Designing a minibinder against ribosomal protein uL6

A proline sits in a loop just beyond a strand on the surface of our target, large ribosomal subunit protein uL6 from the Parcubacteria group. The site takes in that loop and strand, a helix bearing several leucines, and a scattering of charged side chains.

The target sequence: MSRIGKQPVIIPPDVDVEIKETFVIVKGTKGEISVAIPKLVKITKQDNAITVQVENPENHLERSLWGTIQRLLGNAITGVTNGFTKKLLISGVGYRAQMKDKTLVLEVGFTHPLEFAPQEGVTVTVEGTNIILVSGIDKQRVGALASRIRAAKKPEPYKGKGIAYEGEKIQRKAGKQAAGATK

The starting design, a helical minibinder of 66 residues: GKEKFKKRKEELIEYYKKSSKNYYAIKETIEALFEFFEEMMEEGEDVSEEEAINFIKKVFDKKNLQ

Modelled complex:
Amino acid sequence: MSRIGKQPVIIPPDVDVEIKETFVIVKGTKGEISVAIPKLVKITKQDNAITVQVENPENHLERSLWGTIQRLLGNAITGVTNGFTKKLLISGVGYRAQMKDKTLVLEVGFTHPLEFAPQEGVTVTVEGTNIILVSGIDKQRVGALASRIRAAKKPEPYKGKGIAYEGEKIQRKAGKQAAGATK
Amino acid sequence: GKEKFKKRKEELIEYYKKSSKNYYAIKETIEALFEFFEEMMEEGEDVSEEEAINFIKKVFDKKNLQ
């Protein structure tokens, strides 16, 4: 057994963990998440911690499996206690977002508005006309929906119009290079 | 390359799609493993696309789907 396989995942007092044969169920104040447990992985629960072990810790593929499962369990615990949120910003004159009931409606320069129907386990809200918040207990679902929304109108390289993650650096294409000292 | 590996990921996930009520959890674990293997290959680790696929098939056989 490697030192890596012995690092525990801490279970907070408001989280209940049920270990099944091929899944681990993580329950918290915000809901529950299942994590699939593949072969070669052994999960044990002792006191307030989960230990993840692999059969051959010297094998780099199994070390990757260990790291993946530990990360997913940690994400599940964070998700069911605090949740995950992605913030998207709309830039551009005339571009806006709004909620129509539970459907996200984007006006981003196309002939018809784009609509994103409600998705189970993920909540979308809009602040003002240009801030989109994607929230939920499942990090991958939140990330996937946020990615789909951003992909609907990626920031264009000249004026930066479009949908971007908060803090995303937009690669801008200069109309004329400043180093273009010509003769 | 990268596009072929992504396509093989989707085929593998589709193979497991009919398995159980926990399909989504299996999909998420497979996707996370693919991300790890992509990072290993980009960093120059000695892991081929075929090794990664075969490893995932080994650890997610049909018994995990019942």

Every structure and binding outcome here comes from computational prediction, and none is measured. Each mutant is built on the best design so far, called the template, and is compared with it. All swaps are in the binder.

1. We begin with L33F+F60Y. Leu33, on the binder's second helix, rests against target Leu65 and Thr68, while Phe60, in a binder loop, covers the target's proline, Pro38. The pair likely leaves complex formation unaffected, and the starting design remains the template. Phe33 adds contact with target Ser64 and a backbone hydrogen bond with Thr68, and Tyr60 hydrogen-bonds to the backbone of target Ala36. Extra contacts in a model need not add up to a better design.

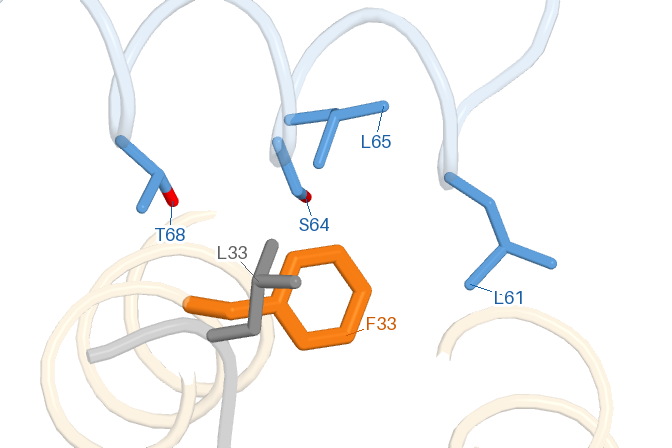
The L33F swap beside target Leu61, Ser64, Leu65 and Thr68, with the old side chain gray, the new one orange and the target's residues blue. Each close-up shows one of several predicted models, with close polar atoms joined by dashes; a bond that most other predictions lack is treated as absent in the text.

2. F55V+V59Q changes the binder's third helix. Phe55 touches target Leu40, Leu61, Glu62 and Leu65. Val59 meets target Pro38, Lys39, Leu40 and Leu65, and its backbone hydrogen-bonds to that of Lys39. With these swaps in place, the target is predicted to be engaged far worse than by the template, which we keep. The mutant cannot be placed reliably on the target, so there are no new contacts to read. Shrinking one hydrophobic side chain and making the other polar plausibly spoils the fit against the leucines, though the blame cannot be divided.

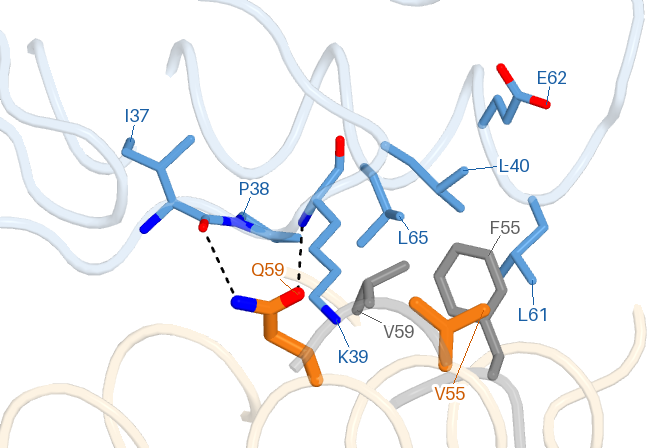
F55V and V59Q with target Ile37, Pro38, Lys39, Leu40, Leu61, Glu62 and Leu65.

3. Consider E28K+N64Y. Glu28, on the second binder helix, touches target Gln140 and lies near the like charge of Asp138; Asn64, in the binder's tail, touches target Lys39. This mutant may well bind more tightly than the template, by prediction, and both swaps are carried forward. Lys28 forms a salt bridge with target Asp138, to which binder Tyr24 now also hydrogen-bonds. Tyr64 lies across target Thr22, Ile37 and Pro38 and hydrogen-bonds to the Ile37 backbone. Turning repulsion into attraction could explain the gain, as could burying a ring, or both.

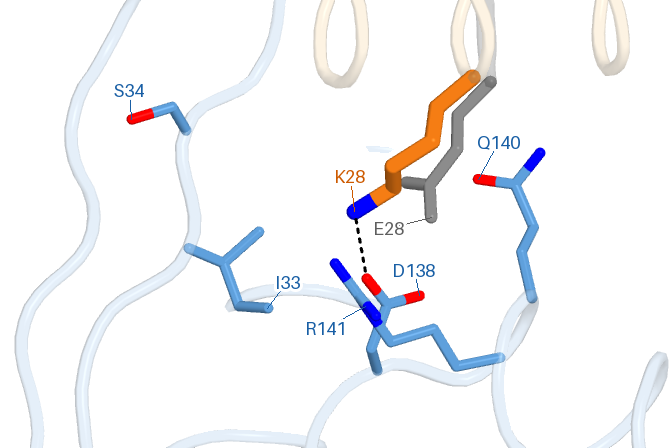
E28K with target Ile33, Ser34, Asp138, Gln140 and Arg141.

4. M40V+F55E replaces Met40, which reaches target His60 from the second binder helix, and Phe55, the ring among the target's leucines. The modelled complex is likely looser than with the template, so neither swap stays. Val40 only grazes target Arg63 and Ser64, and Glu55 retains only target Leu61. A carboxylate is costly to bury among leucines and may be repelled by target Glu62, but the shorter residue 40 could also contribute.

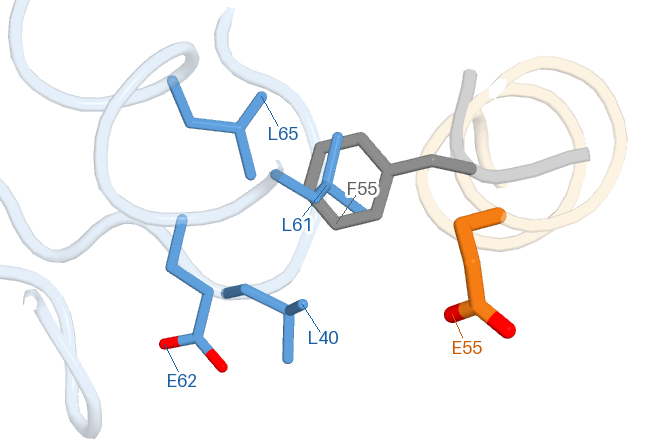
F55E with target Leu40, Leu61, Glu62 and Leu65.

5. In I26F+F60A, the outgoing Ile26, on the second binder helix, just brushes target Ala36, and Phe60 covers target Pro38. The pair is predicted to disfavor complex formation and is dropped. Phe26 remains as marginal as the isoleucine, while Ala60 makes no lasting contact. The likelier cause is loss of the ring at 60, since aromatic faces stack well against proline.

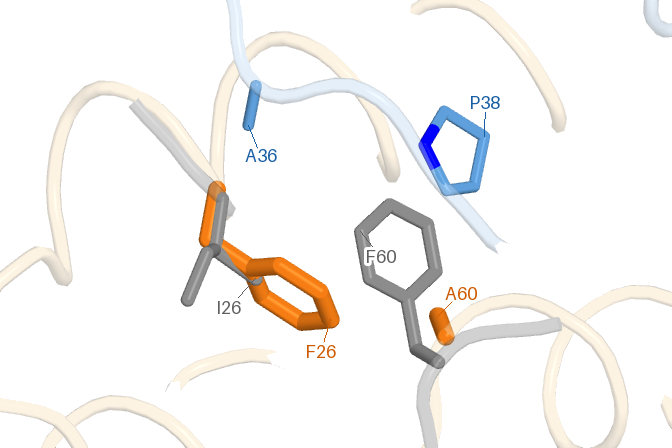
I26F and F60A with target Ala36 and Pro38.

6. E39W+K63P alters Glu39, on the second binder helix and in faint contact with target Arg71, and Lys63, a tail residue that forms a salt bridge with target Glu21 and touches Thr22. With both in place, the target is expected to be engaged about as well as by the template, which stands. Trp39 finds no regular partner, and Pro63 merely skims target Thr22 and Lys39. The salt bridge seems dispensable, as exposed ion pairs often are.

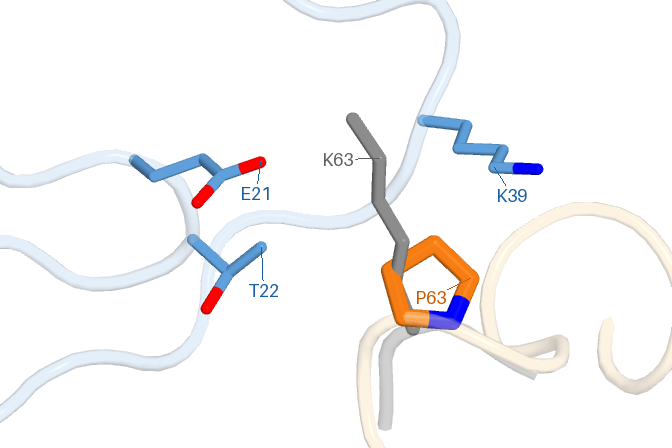
K63P with target Glu21, Thr22 and Lys39.

7. F60Y+D61N changes neighbors in the binder's tail: Phe60 on target Pro38, and Asp61, which lies along target Lys39 and pairs with its charge. By prediction, this mutant may well bind less tightly than the template, and it is set aside. Tyr60 again bonds to the backbone of target Ala36, but binder Thr29 loses its own bond there, and Asn61 hardly reaches target Lys39. F60Y appears without net harm in mutant 1, which casts some suspicion on D61N, although the backgrounds differ.

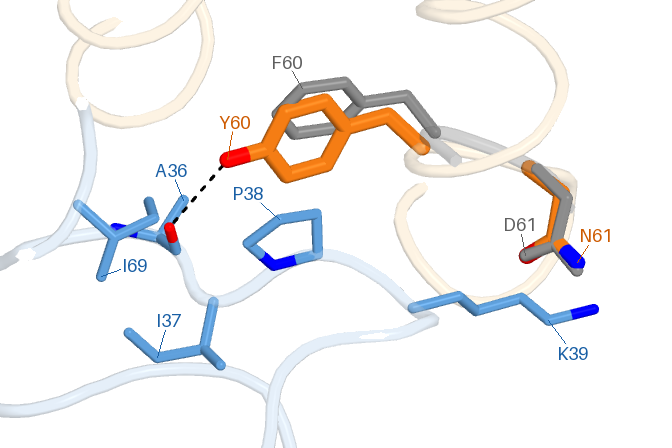
F60Y and D61N with target Ala36, Ile37, Pro38, Lys39 and Ile69.

8. D61P alone replaces the same aspartate, the partner of target Lys39. The computed complex is likely no different in strength from the template's, and Asp61 stays. Pro61 gives up the salt bridge but still leans on the lysine. Loss of that charge pair alone therefore seems insufficient to explain mutant 7; close contact or loop shape may matter more.

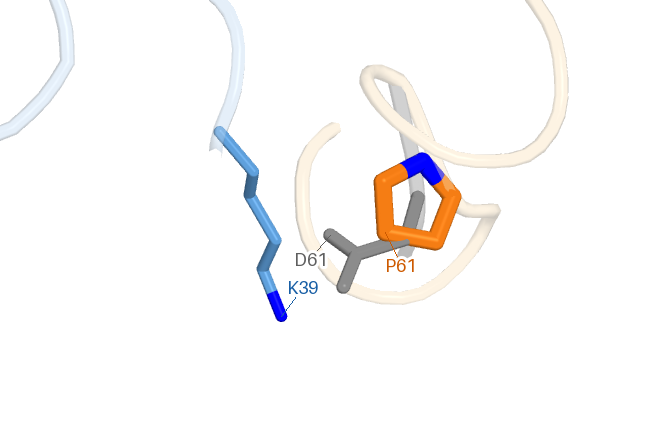
D61P with target Lys39.

9. E39Q+F55W revisits Glu39, at the edge of target Arg71, and Phe55, against target Leu40, Leu61, Glu62 and Leu65. The pair likely leaves complex formation unaffected and is not adopted. Gln39 has no persistent contact. Trp55 keeps the phenylalanine's partners and hydrogen-bonds to target Ser64 and the Leu61 backbone, while binder Val47 loses touch with Leu61. The patch apparently accepts a larger aromatic ring.

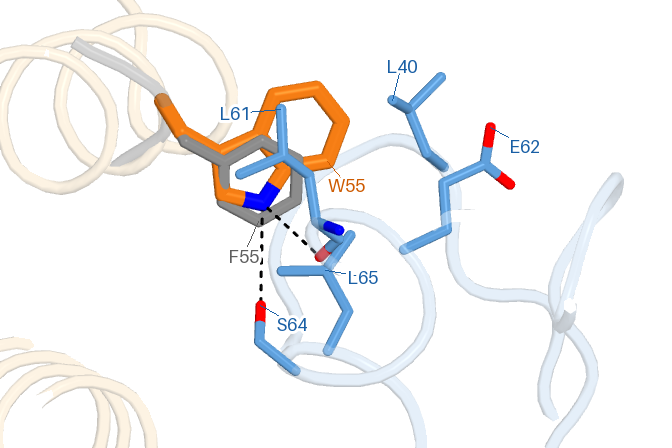
F55W with target Leu40, Leu61, Glu62, Ser64 and Leu65.

10. Y24F+F60N removes the hydroxyl from Tyr24, on the second binder helix, which hydrogen-bonds to target Asp138 and Arg141, and replaces the ring over target Pro38. With these swaps, the target is predicted to be engaged worse than by the template, so both are discarded. Phe24 loses the hydrogen bonds and only brushes Arg141, and Asn60 scarcely meets Pro38. Either loss could account for the result.

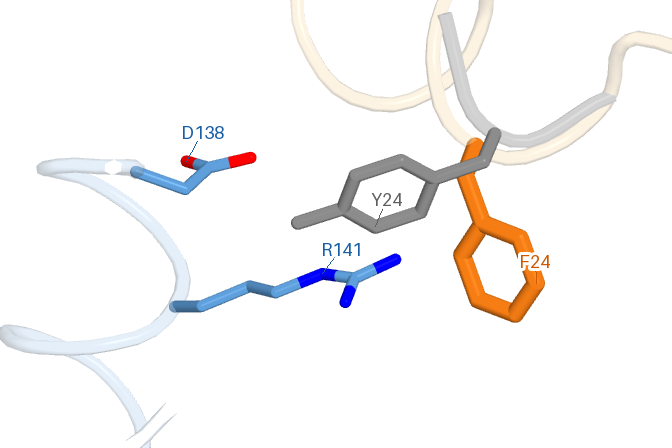
Y24F with target Asp138 and Arg141.

11. V47I enlarges a residue in the loop between the binder's second and third helices, next to target His60 and Leu61. Taken alone, this mutant is expected to bind about as tightly as the template, and valine stays. Ile47 touches Leu61 but no longer His60, so the extra carbon seems to buy nothing.

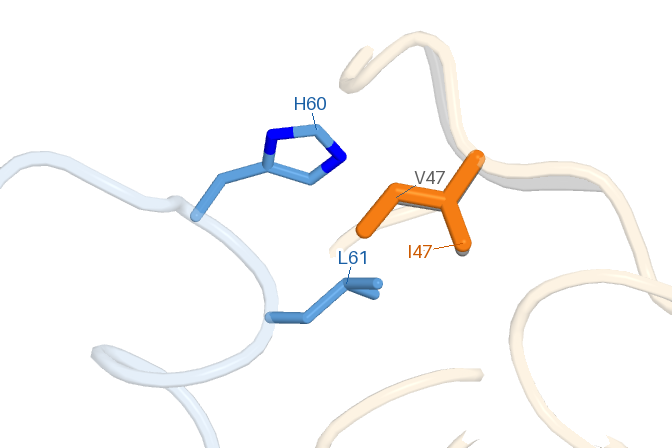
V47I with target His60 and Leu61.

12. Now F55W is made by itself, replacing the ring that faces the target's leucines and Glu62. The modelled complex is likely no tighter or looser than with the template, which is retained. Trp55 makes the same hydrogen bonds as in mutant 9, but binder Val47 loses target Leu61, and binder Val59 no longer nestles against target Lys39 and Leu40. The bulkier ring may gain its contacts at its neighbors' expense.

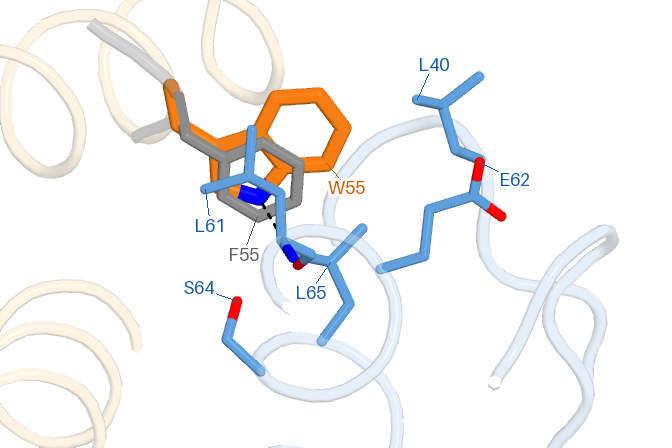
F55W beside target Leu40, Leu61, Glu62, Ser64 and Leu65.

13. A32E puts a charge on the second binder helix, where Ala32 touches target Leu72. The swap is predicted to favor complex formation and joins the template. Glu32 lies against target Thr68 and Arg71 and forms a salt bridge with the arginine. Because the swap comes alone, it earns the credit. Its longer reach and complementary charge probably outweigh the hydrogen bonds lost at binder Lys28 and Thr29.

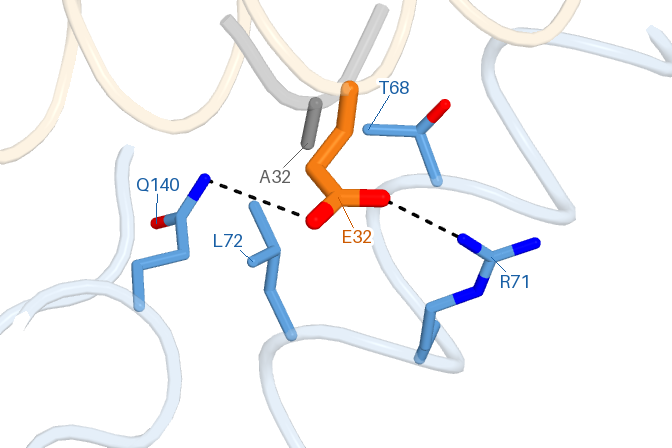
A32E with target Thr68, Arg71, Leu72 and Gln140.

14. K28L+Y64D replaces Lys28, paired with target Asp138, and Tyr64, which spans target Thr22, Ile37 and Pro38 and bonds to the backbone of Ile37 and Lys39. With both swaps, the target is expected to be engaged worse than by the template, and we keep the template. Leu28 touches only target Gln140, and Asp64 just grazes target Lys39. This agrees with mutant 3, but again the two positions change together and their shares remain unknown.

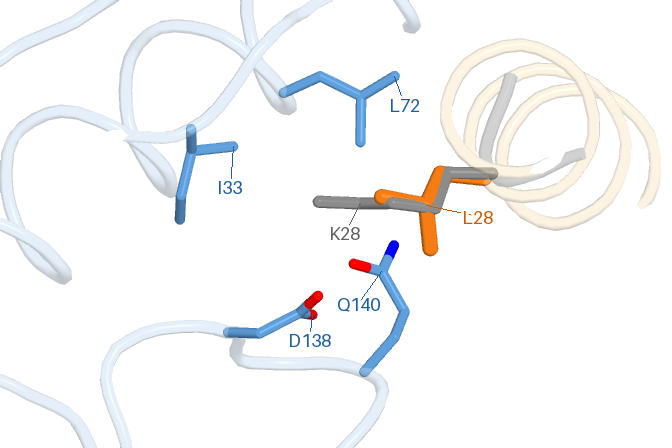
K28L with target Ile33, Leu72, Asp138 and Gln140.

15. K58I+F60L changes Lys58, on the third binder helix and at the fringe of target Lys39 and Leu40, and Phe60, now against target Ala36 and Pro38. By prediction, this mutant may well bind far less tightly than the template, and it goes no further. No trustworthy bound arrangement emerges, so contacts cannot explain the size of the drop. Leucine may be a poor substitute for a flat ring, but the mutants with alanine or asparagine at 60 suffer less, so K58I may share the responsibility.

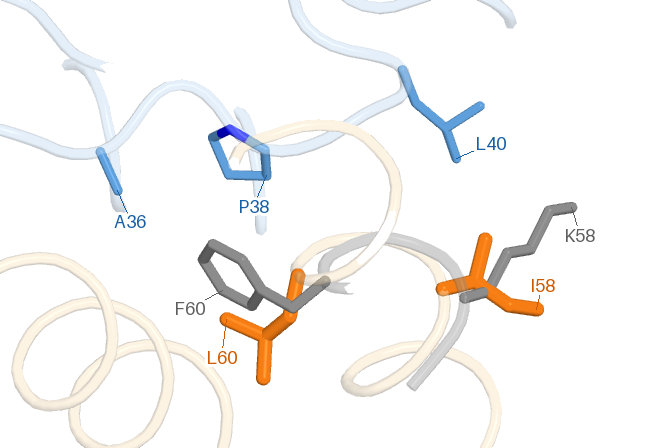
K58I and F60L, laid onto the template's pose, with target Ala36, Pro38 and Leu40.

16. S19R+A25I alters Ser19, on the first binder helix with no regular target contact, and Ala25, on the second, beside target Ser34 and Val35. The modelled complex is likely tighter than with the template, and both swaps are kept. Arg19 likewise finds no steady partner, whereas Ile25 reaches target Phe23, Ser34 and Ala36, and binder Glu31 gains a hydrogen bond to target Gln140. Better hydrophobic filling against the strands is the natural inference, though an indirect effect of Arg19 cannot be excluded.

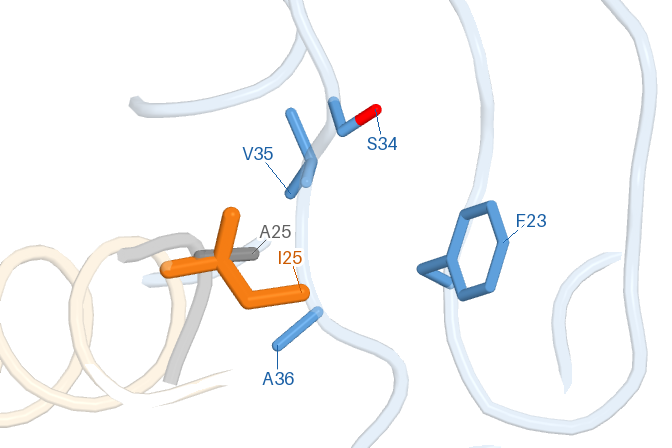
A25I with target Phe23, Ser34, Val35 and Ala36.

The best design overall carries S19R+A25I+E28K+A32E+N64Y. It is predicted to bind far better than the starting design, and its interface is modelled with confidence.

Its sequence: GKEKFKKRKEELIEYYKKRSKNYYIIKKTIEELFEFFEEMMEEGEDVSEEEAINFIKKVFDKKYLQ

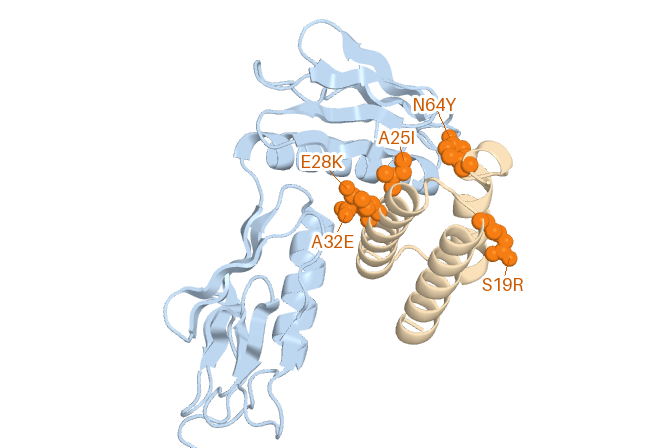
The whole final complex, with the target pale blue, the binder pale orange and the side chains that differ from the start as orange spheres.

What does this target want from a binder? The predictions favor a hydrophobic center, with binder Leu33, Phe36, Phe37 and Phe55 along the target's leucine-bearing helix, and binder Val59 and Phe60 at the loop around target Pro38. Position 55 accepts phenylalanine or tryptophan. Position 60 appears to need an aromatic ring, since every mutant lacking one fares worse, although each carries a second swap.

Around that center, the predictions favor matched charges and fuller packing. The clearest case is glutamate at binder position 32, facing target Arg71. Paired swaps support lysine at 28 and tyrosine at 24 near target Asp138, isoleucine at 25 against the target's strands, and tyrosine at 64 reaching the backbone of its loop.

The predictions argue against an acid facing target Asp138, and against smaller or polar replacements for the binder's hydrophobic residues at 55, 59 and 60. They show little reward for the swaps tried at binder positions 39, 47, 61 and 63, or for new hydrogen bonds that come at the cost of existing contacts.